# Study guide: a two-helix minibinder against a DUF1492 domain

Target, a DUF1492 domain-containing protein (possibly one domain of it): MELDAKEYLKQVYKIDLSIKALEMEIEELNALAEGGSINYDERVQTSGRASTESIMCMIVDNKSKLYDMLINKLRLKVEISDKIYKIADSKYSEIYQSLLFNRYILCMEWDKMAEEMGYSKRRLFELHGNALESFRKCNS

Binder at the start, a 90-residue minibinder: ELEEAEEEYEEAEEEIEEALEKLEEALEEVLDDDDDDDDDDDGGSSMSRSDIRRYANILSEGLKEFEEAAEEFLEAKRKLQKAENEEDDQ

A model of the two together, with the target as the first chain:
């Protein structure tokens, strides 16, 4: 089924969402470390210095998690690309491979894909459905 | 053509492994508290603010280098796959 193949192919996009969320958290921690906008309640009073060092440690810890996610993203891109390259069709192998690579490895938006690949969006969506079917067939 | 694609792929793979190794060393330095405190409590300036900031910067540079190497690796792999497909046309 088309949905099973599409769900598999979306793994890179899903980890990209997690990476973006982590990057935003790091940006927030950086702003806290620079701004010094720490609450004035009683607990903050004794932890002002520790709070700053704690924020910096969280930044390093989150960058370590980002490292793990980036490695996993690369591993997924390689695995999925290898399966995309298994697509074999007498006429459309390269088109299907490029389409799925652009969409699911490069995470390119449909409008940009239509522009760069030279297809109307309607034709692109038609090719996408055929590419998914070919992907499933060559990887079953 | 195929030989050139294979060379690019191998070079990109080496760059990825080097970036990973450097990043792993930087992480170990931070997590091991690469200070001289022989005792757990000794660490006077071992986890100073400037030390933590320095390690965070090193990690940021390593992460950036890894992402760049990863993109080059994927592009080299794509070129290699295209060259192999053309060889199959013989």
């Amino acid at each position: 089924m088309e949905l099973d193949a599409k769900e598999y192919l979306k793994q890179v996009y899903k980890i990209d969402l997690s990476i973006k969320a982590l990057e935003m958290e790091i940006e927030e921690l950086n702003a806290l470390a620079e701004g010094g906008s720490i609450n004035y309640d009683e607990r903050v009073q004794t932890s002002g210095r520790a709070s700053t060092e704690s924020i910096m440690c969280m930044i390093v810890d989150n960058k370590s998690k980002l490292y793990d996610m980036l490695i996993n993203k690369l591993r997924l891109k390689v695995e999925i690309s290898d399966k995309i390259y298994k697509i074999a069709d007498s006429k459309y192998s390269e088109i299907y491979q490029s389409l799925l690579f652009n969409r699911y490895i490069l995470c390119m938006e449909w409008d940009k894909m239509a522009e760069e690949m030279g297809y109307s969006k309607r034709r692109l969506f038609e090719l996408h459905g055929n590419a998914l079917e070919s992907f499933r067939k060559c990887n079953s | 053509e195929l030989e050139e694609a294979e060379e690019e792929y191998e070079e990109a793979e080496e760059e990825i492994e080097e970036a990973l190794e450097k990043l792993e060393e930087a992480l170990e330095e931070v997590l091991d508290d690469d200070d001289d405190d022989d005792d757990d409590d000794d660490g006077g300036s071992s986890m100073s603010r400037s030390d933590i900031r320095r390690y965070a910067n090193i990690l940021s540079e390593g992460l950036k280098e890894f992402e760049e190497a990863a993109e080059e690796f994927l592009e080299a792999k794509r070129k290699l796959q295209k060259a192999e497909n053309e060889e199959d046309d013989q």

Every structure and every outcome here is computed: the effects come from a structure prediction model's scoring of the interface, and no experiment confirms them.

## The site

The target offers a surface made of helices. Along it runs a greasy strip that includes M56, V60, Y67, L70, I71 and L74, with F101 farther along. Polar and charged residues sit among and around these, notably T52, E53, K63, D82 and N102.

The binder is two long helices joined by a linker of aspartates and glycines. In the starting model, helix 1 sends I16, L20, L23 and L27 toward the target's S64, Y67, I71 and L74. Helix 2 supplies most of the remaining contacts, from R49 near the target's T52 to Q81 near its Y85. Both chains have a residue called L74, and the two touch each other, so the text always says whose is meant.

Each round tests one or two substitutions against the incumbent, the best design so far. Cover the result and guess first.

## Along helix 2, from T52 to F101

Round 1. With R49L and F73M made together, is predicted binding to the target going down?

Result: No, it goes up, by a plain margin, and both substitutions join the incumbent. At the start of the binder's helix 2, R49 rests only against the target's T52, while L49 reaches T52, E53 and M56. Farther along, F73 has just slight contact with the target's L74 and V78, whereas M73 settles against L74. A likely reason is that uncharged side chains suit the greasy M56 and L74 better, but the round does not separate the two changes.

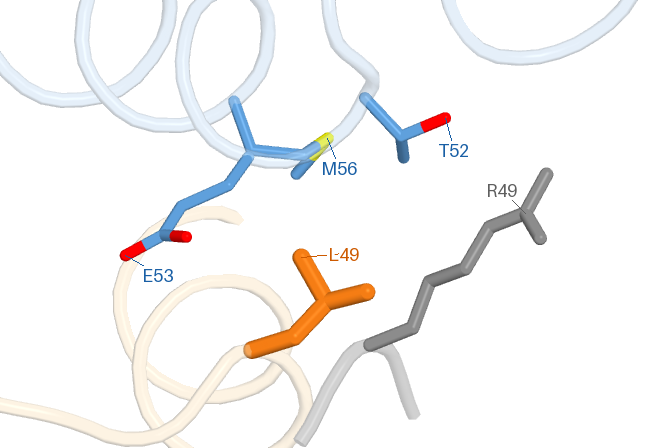
Close-up of R49L with the target's T52, E53 and M56; the old side chain is gray, the new one orange and the target's residues blue. These views use one predicted model apiece and draw its polar contacts as dashes; the discussion ignores those that don't recur across predictions.

Round 2. If the binder carries L63F and M73E, is it expected to hold the target more firmly?

Result: No, far less firmly, so the incumbent keeps L63 and M73. Both positions are on helix 2. L63 sits against the target's K63, L66 and Y67, and M73 against its L74. The model places neither new side chain reliably, so no new contacts can be read. Glutamate's charge is probably a poor match for greasy L74, though the larger ring at 63 may matter as well.

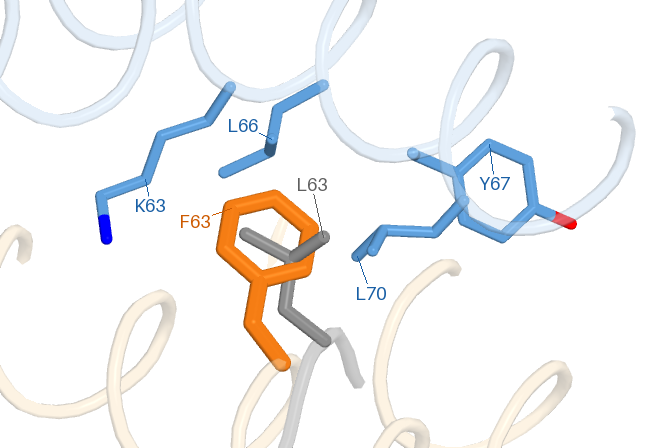
Close-up of L63F with the target's K63, L66, Y67 and L70.

Round 3. R78T: good idea or bad idea for predicted binding?

Result: Bad idea; binding drops by a large margin, and R78 stays. Toward the end of helix 2, R78 lies against the target's F101 and hydrogen-bonds to its N102. T78 has no dependable position in the model. Threonine is much shorter and carries no charge, so it probably cannot replace both contacts.

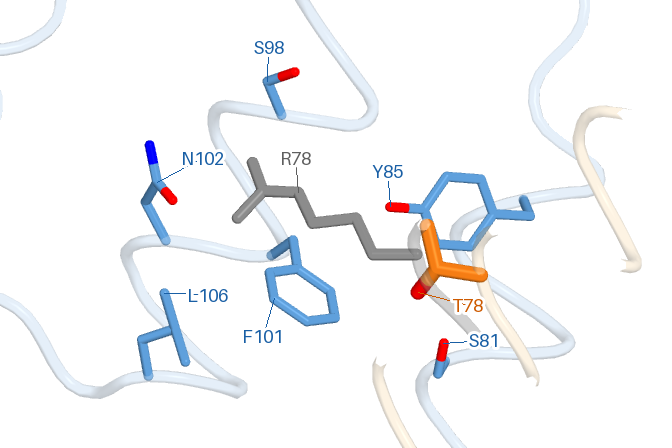
Close-up of R78T with the target's S81, Y85, S98, F101, N102 and L106.

Round 4. After E67L, does the binder bind the target more or less avidly, as predicted?

Result: Much less avidly, it seems, and E67 stays. This residue, midway along helix 2, touches the target's L70 and sits close to the target's E23, a neighbor of like charge. L67 still touches L70 and removes the clash of charges, which might look like an improvement. The contacts do not explain the fall.

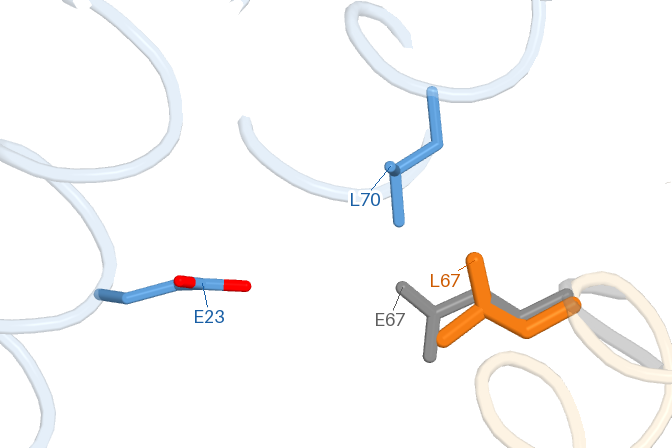
Close-up of E67L with the target's E23 and L70.

## Around Y67 and V60

Round 5. May I ask whether the variant with L20V and Y55F is predicted to bind the target less or more avidly than the incumbent?

Result: Less avidly, by a plain margin; L20 and Y55 stay. On helix 1, L20 fits against the target's Y67 and I71, and the smaller V20 only grazes them. On helix 2, Y55 rests on the target's V60, but F55 has no steady contact. The binder's L27 gains contact with the target's S64 and Y67, while its F66 loses Y67. Valine's smaller size probably weakens the helix 1 contact, but the share owed to each substitution is unknown.

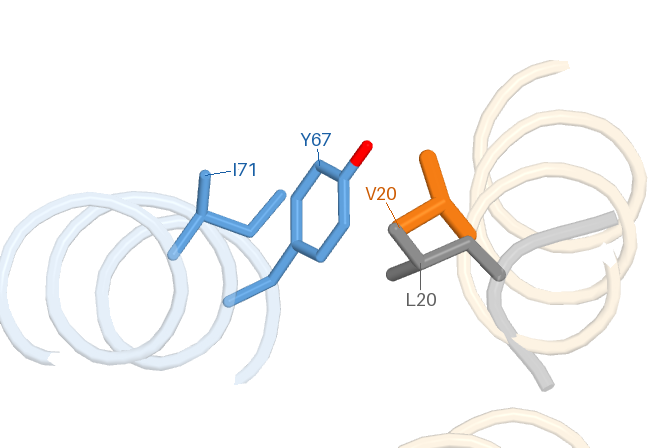
Close-up of L20V with the target's Y67 and I71.

Round 6. Is predicted binding gained or reduced with G62V?

Result: Reduced, and by a lot, so G62 stays. On helix 2, G62 comes only lightly near the target's Y67, and V62 makes no lasting contact at all. Around it, the binder's L63 loses the target's L66, and F66 loses Y67. Glycine has no side chain, so valine's added bulk may be what disturbs these neighbors.

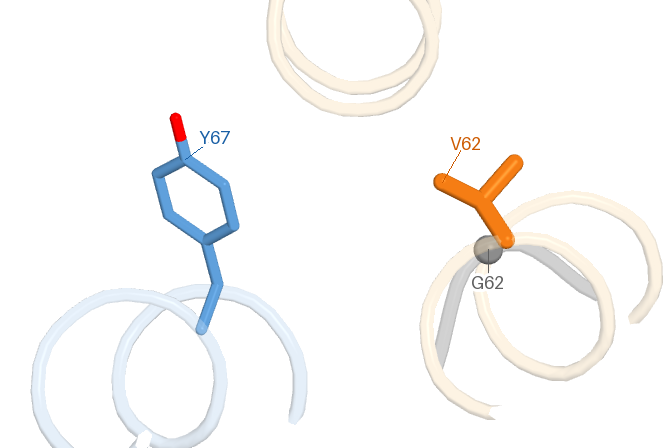
Close-up of G62V with the target's Y67.

## Toward K63, D82 and Q97

Round 7. With N85S, is predicted binding to the target going down?

Result: No, it stays about level, and the incumbent keeps N85. Near the end of helix 2, N85 has only a light touch on the target's Q97. S85 instead hydrogen-bonds to the target's E94. Both side chains are small and polar, which may be why one serves about as well as the other.

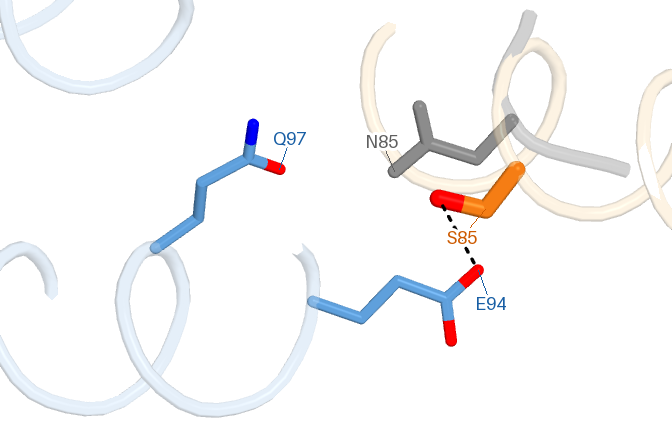
Close-up of N85S with the target's E94 and Q97.

Round 8. If the binder carries A56T and N85D, is it expected to hold the target more firmly?

Result: No, far less firmly; A56 and N85 stay. On helix 2, the backbone of A56 hydrogen-bonds to the target's K63. T56 loses that bond and leans on the target's I59 and K63 instead. D85 grazes Q97 much as N85 does. Elsewhere the binder's L49 loses M56, and both Y55 and L59 lose V60, although E24, L27 and V30 pick up new contacts with Y67 or V60. Threonine's extra bulk may shift this stretch, but D85 changes too, so the blame cannot be assigned.

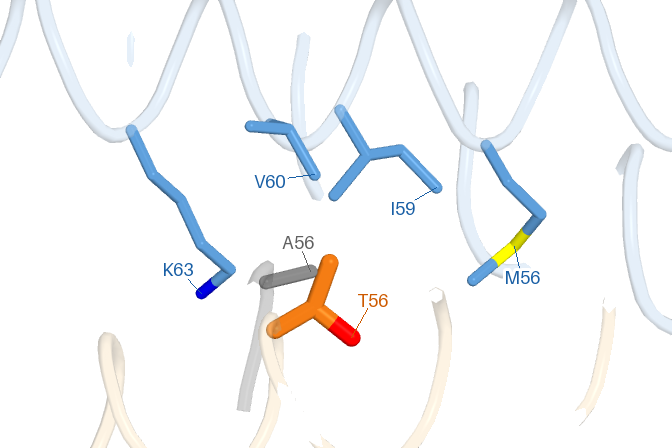
Close-up of A56T with the target's M56, I59, V60 and K63.

Round 9. K77S: good idea or bad idea for predicted binding?

Result: Bad idea; the loss is large, and K77 stays. On helix 2, K77 forms a salt bridge with the target's D82 and lies against its S81. The model gives S77 no trustworthy position. Serine has no charge, so it cannot form the salt bridge, and that is the likely cost.

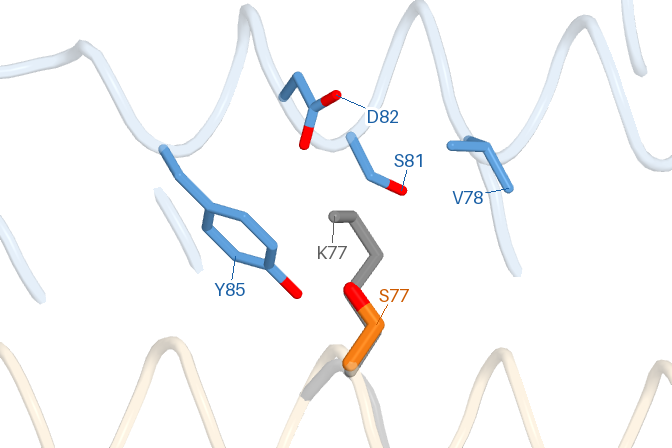
Close-up of K77S, the variant laid onto the earlier design's pose, with the target's V78, S81, D82 and Y85.

## From V60 to F101

Round 10. After L59V and L74M, does the binder bind the target more or less avidly, as predicted?

Result: Far less avidly, it seems, and L59 and L74 stay. Both are on helix 2. L59 rests on the target's V60 and K63, but the smaller V59 keeps only K63. The binder's L74 meets the target's L74 and K77, and M74 keeps both while adding V78 and F101. The whole pose shifts, however, and the binder's Y55 and F66 lose V60 and Y67. Valine's smaller size may contribute, but the pair cannot be untangled. More contacts at one position do not guarantee a better design.

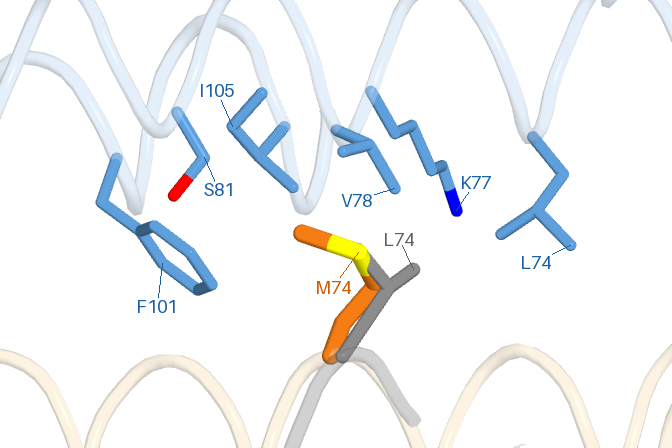
Close-up of L74M with the target's L74, K77, V78, S81, F101 and I105.

Round 11. May I ask whether the variant with L63R and R78M is predicted to bind the target less or more avidly than the incumbent?

Result: Much less avidly; L63 and R78 stay. On helix 2, R63 replaces contacts with the target's K63, L66 and Y67 by a salt bridge with E23 and contact with Y67 and L70. M78 still touches F101 and adds Y85, but loses the hydrogen bond to N102. The pose shifts. The binder's L74 gains V78, while L20 loses I71, L23 loses Y67 and Y55 loses V60. Methionine's uncharged side chain is probably a weak stand-in for arginine beside polar N102, though R63 may share the blame.

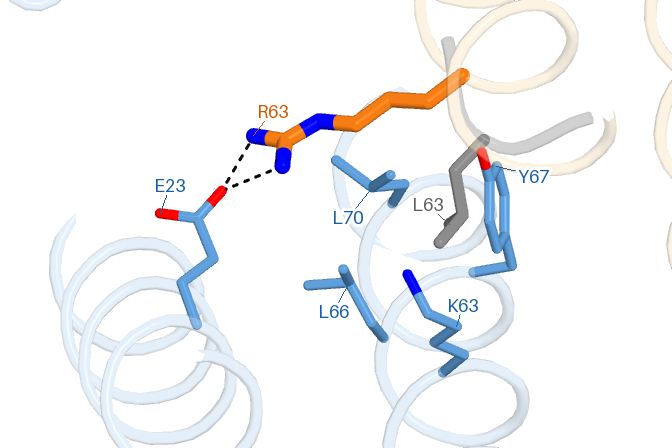
Close-up of L63R with the target's E23, K63, L66, Y67 and L70.

## The start of helix 2, beside T52 and E53

Round 12. Is predicted binding gained or reduced with L49F?

Result: Reduced, by a plain margin, so L49 stays. F49 touches the same three target residues as L49 does: T52, E53 and M56. The list of contacts therefore gives no reason for the loss. It shows only that reaching the right neighbors is not enough.

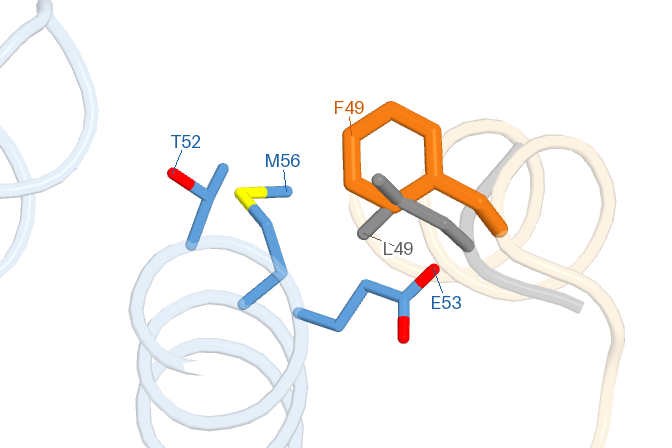
Close-up of L49F with the target's T52, E53 and M56.

Round 13. With L49K, is predicted binding to the target going down?

Result: Yes, it goes down, plainly but not drastically, and L49 stays. K49 keeps T52 but loses E53 and M56. Farther along helix 2, Y55 and L59 lose the target's V60, and F66 loses Y67. Lysine's charge probably makes it a poorer partner for greasy M56.

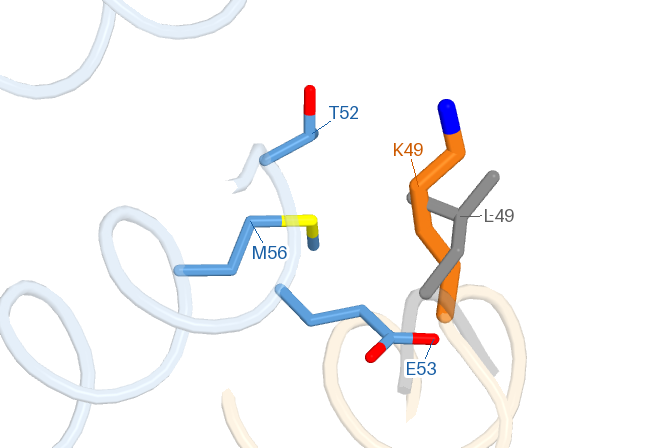
Close-up of L49K, the old binder laid onto the new pose, with the target's T52, E53 and M56.

## The stretch from Y67 to L74

Round 14. If the binder carries L23I and F66M, is it expected to hold the target more firmly?

Result: No, far less firmly; L23 and F66 stay. On helix 1, L23 rests on the target's Y67, and I23 finds no stable contact. On helix 2, F66 spans the target's Y67, L70, I71 and L74, while M66 keeps only L70 and I71. The binder's L63 gains L70, but I16 loses L74 and L59 loses V60. Methionine lacks the aromatic ring that F66 brings to Y67, which may matter, but the two substitutions are not separated.

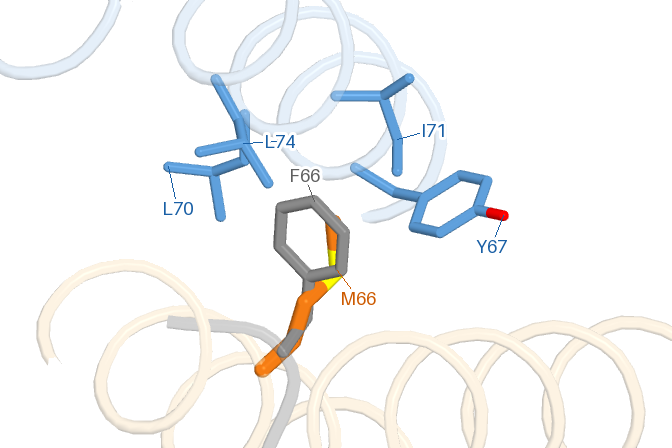
Close-up of F66M with the target's Y67, L70, I71 and L74.

Round 15. A70G with M73R: good idea or bad idea for predicted binding?

Result: Bad idea; binding drops by a large margin, and A70 and M73 stay. Both residues sit on helix 2 against the target's L74. Neither replacement is positioned with any certainty, so the new contacts are unknown. Arginine's charge is probably unwelcome beside greasy L74, but the loss of alanine's small side chain could count too.

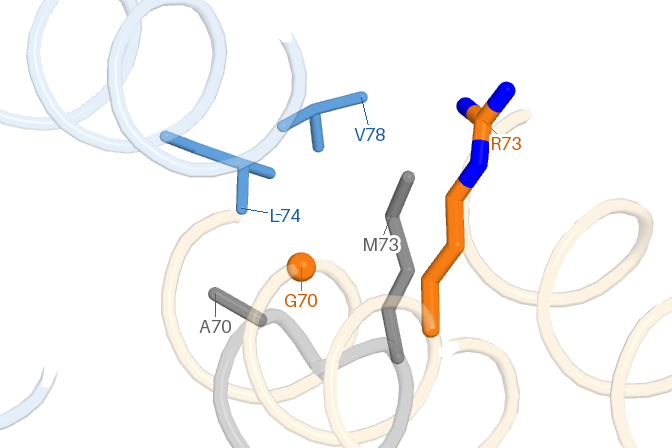
Close-up of M73R and A70G, the variant laid onto the earlier design's pose, with the target's L74 and V78.

## Around M56, C57 and Y67

Round 16. After I52L, does the binder bind the target more or less avidly, as predicted?

Result: More avidly, it seems, by a plain margin, and L52 joins the incumbent. This position, early in helix 2, touches the target's M56 and C57 both before and after. Isoleucine and leucine are equally greasy and differ only in where they branch. The contacts do not say why leucine does better.

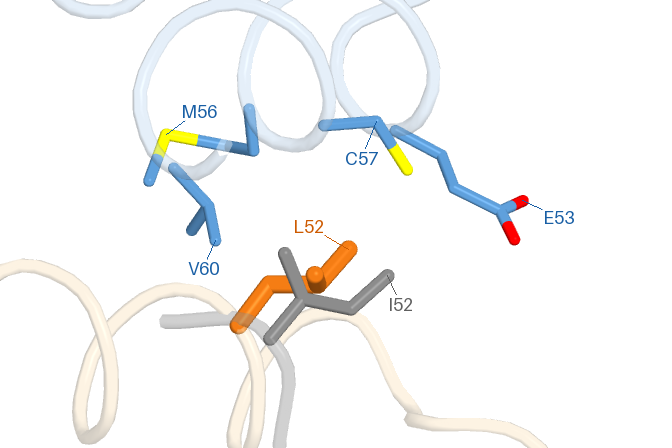
Close-up of I52L with the target's E53, M56, C57 and V60.

Round 17. May I ask whether the variant with S48V and L63A is predicted to bind the target less or more avidly than the incumbent?

Result: More avidly, by a plain margin, and both substitutions join the incumbent. At the start of helix 2, S48 has no lasting contact, and V48 just brushes the target's E53. At 63, leucine rests on the target's L66 and Y67, while the much smaller A63 makes only light contact with Y67 and L70. The binder's E67 is also no longer close to the target's E23, which may ease a repulsion between like charges. Which substitution helps is not settled.

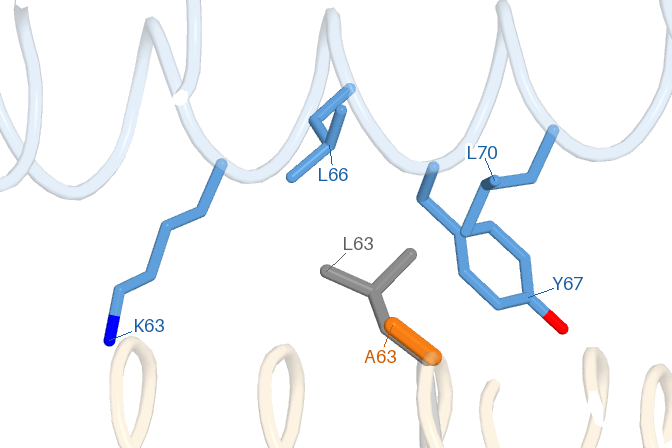
Close-up of L63A with the target's K63, L66, Y67 and L70.

## The finished design and what this target wants

The incumbent after the last round is the overall best, and it is predicted to bind far better than the start. It carries S48V, R49L, I52L, L63A and F73M.

Final binder: ELEEAEEEYEEAEEEIEEALEKLEEALEEVLDDDDDDDDDDDGGSSMVLSDLRRYANILSEGAKEFEEAAEEMLEAKRKLQKAENEEDDQ

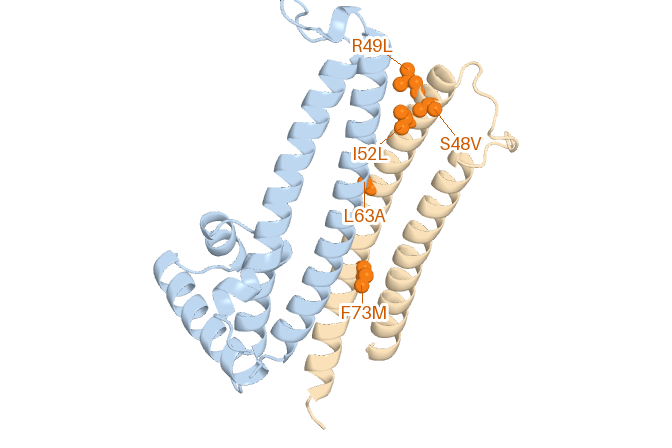
The whole final complex, with the target pale blue, the binder pale orange and the side chains that differ from the start shown as orange spheres.

The predictions favor leucines at the start of helix 2. At 49, leucine beats phenylalanine and lysine in single tests beside T52, E53 and M56; its gain over arginine comes alongside F73M. At 52, leucine beats isoleucine beside M56 and C57.

In the middle, the predictions favor keeping G62 and E67, since G62V and E67L each cost a lot alone. At 63, alanine appears in a better design, while phenylalanine and arginine appear in far worse ones. Small looks safer there, but every one of those tests includes a second substitution.

Against the target's Y67, I71 and L74, the final design relies on greasy side chains: I16, L20 and L23 from helix 1, and F66, A70, M73 and L74 from helix 2. Changes at L20, L23, F66, A70 and L74 all come in losing pairs, so the case for each is suggestive rather than proven. Charge at 73 is best avoided, as both glutamate and arginine there accompany large losses.

Farther along, the target wants long, positively charged side chains. K77 pairs with D82, and R78 serves both F101 and N102; replacing either one alone with a short, uncharged residue is predicted to be costly. Position 85 is more forgiving, with asparagine and serine about equal.

The broad lesson is to match greasy with greasy and charge with opposite charge, and to leave tight spots small. Counting contacts is not enough, because several substitutions keep or add them and still lose.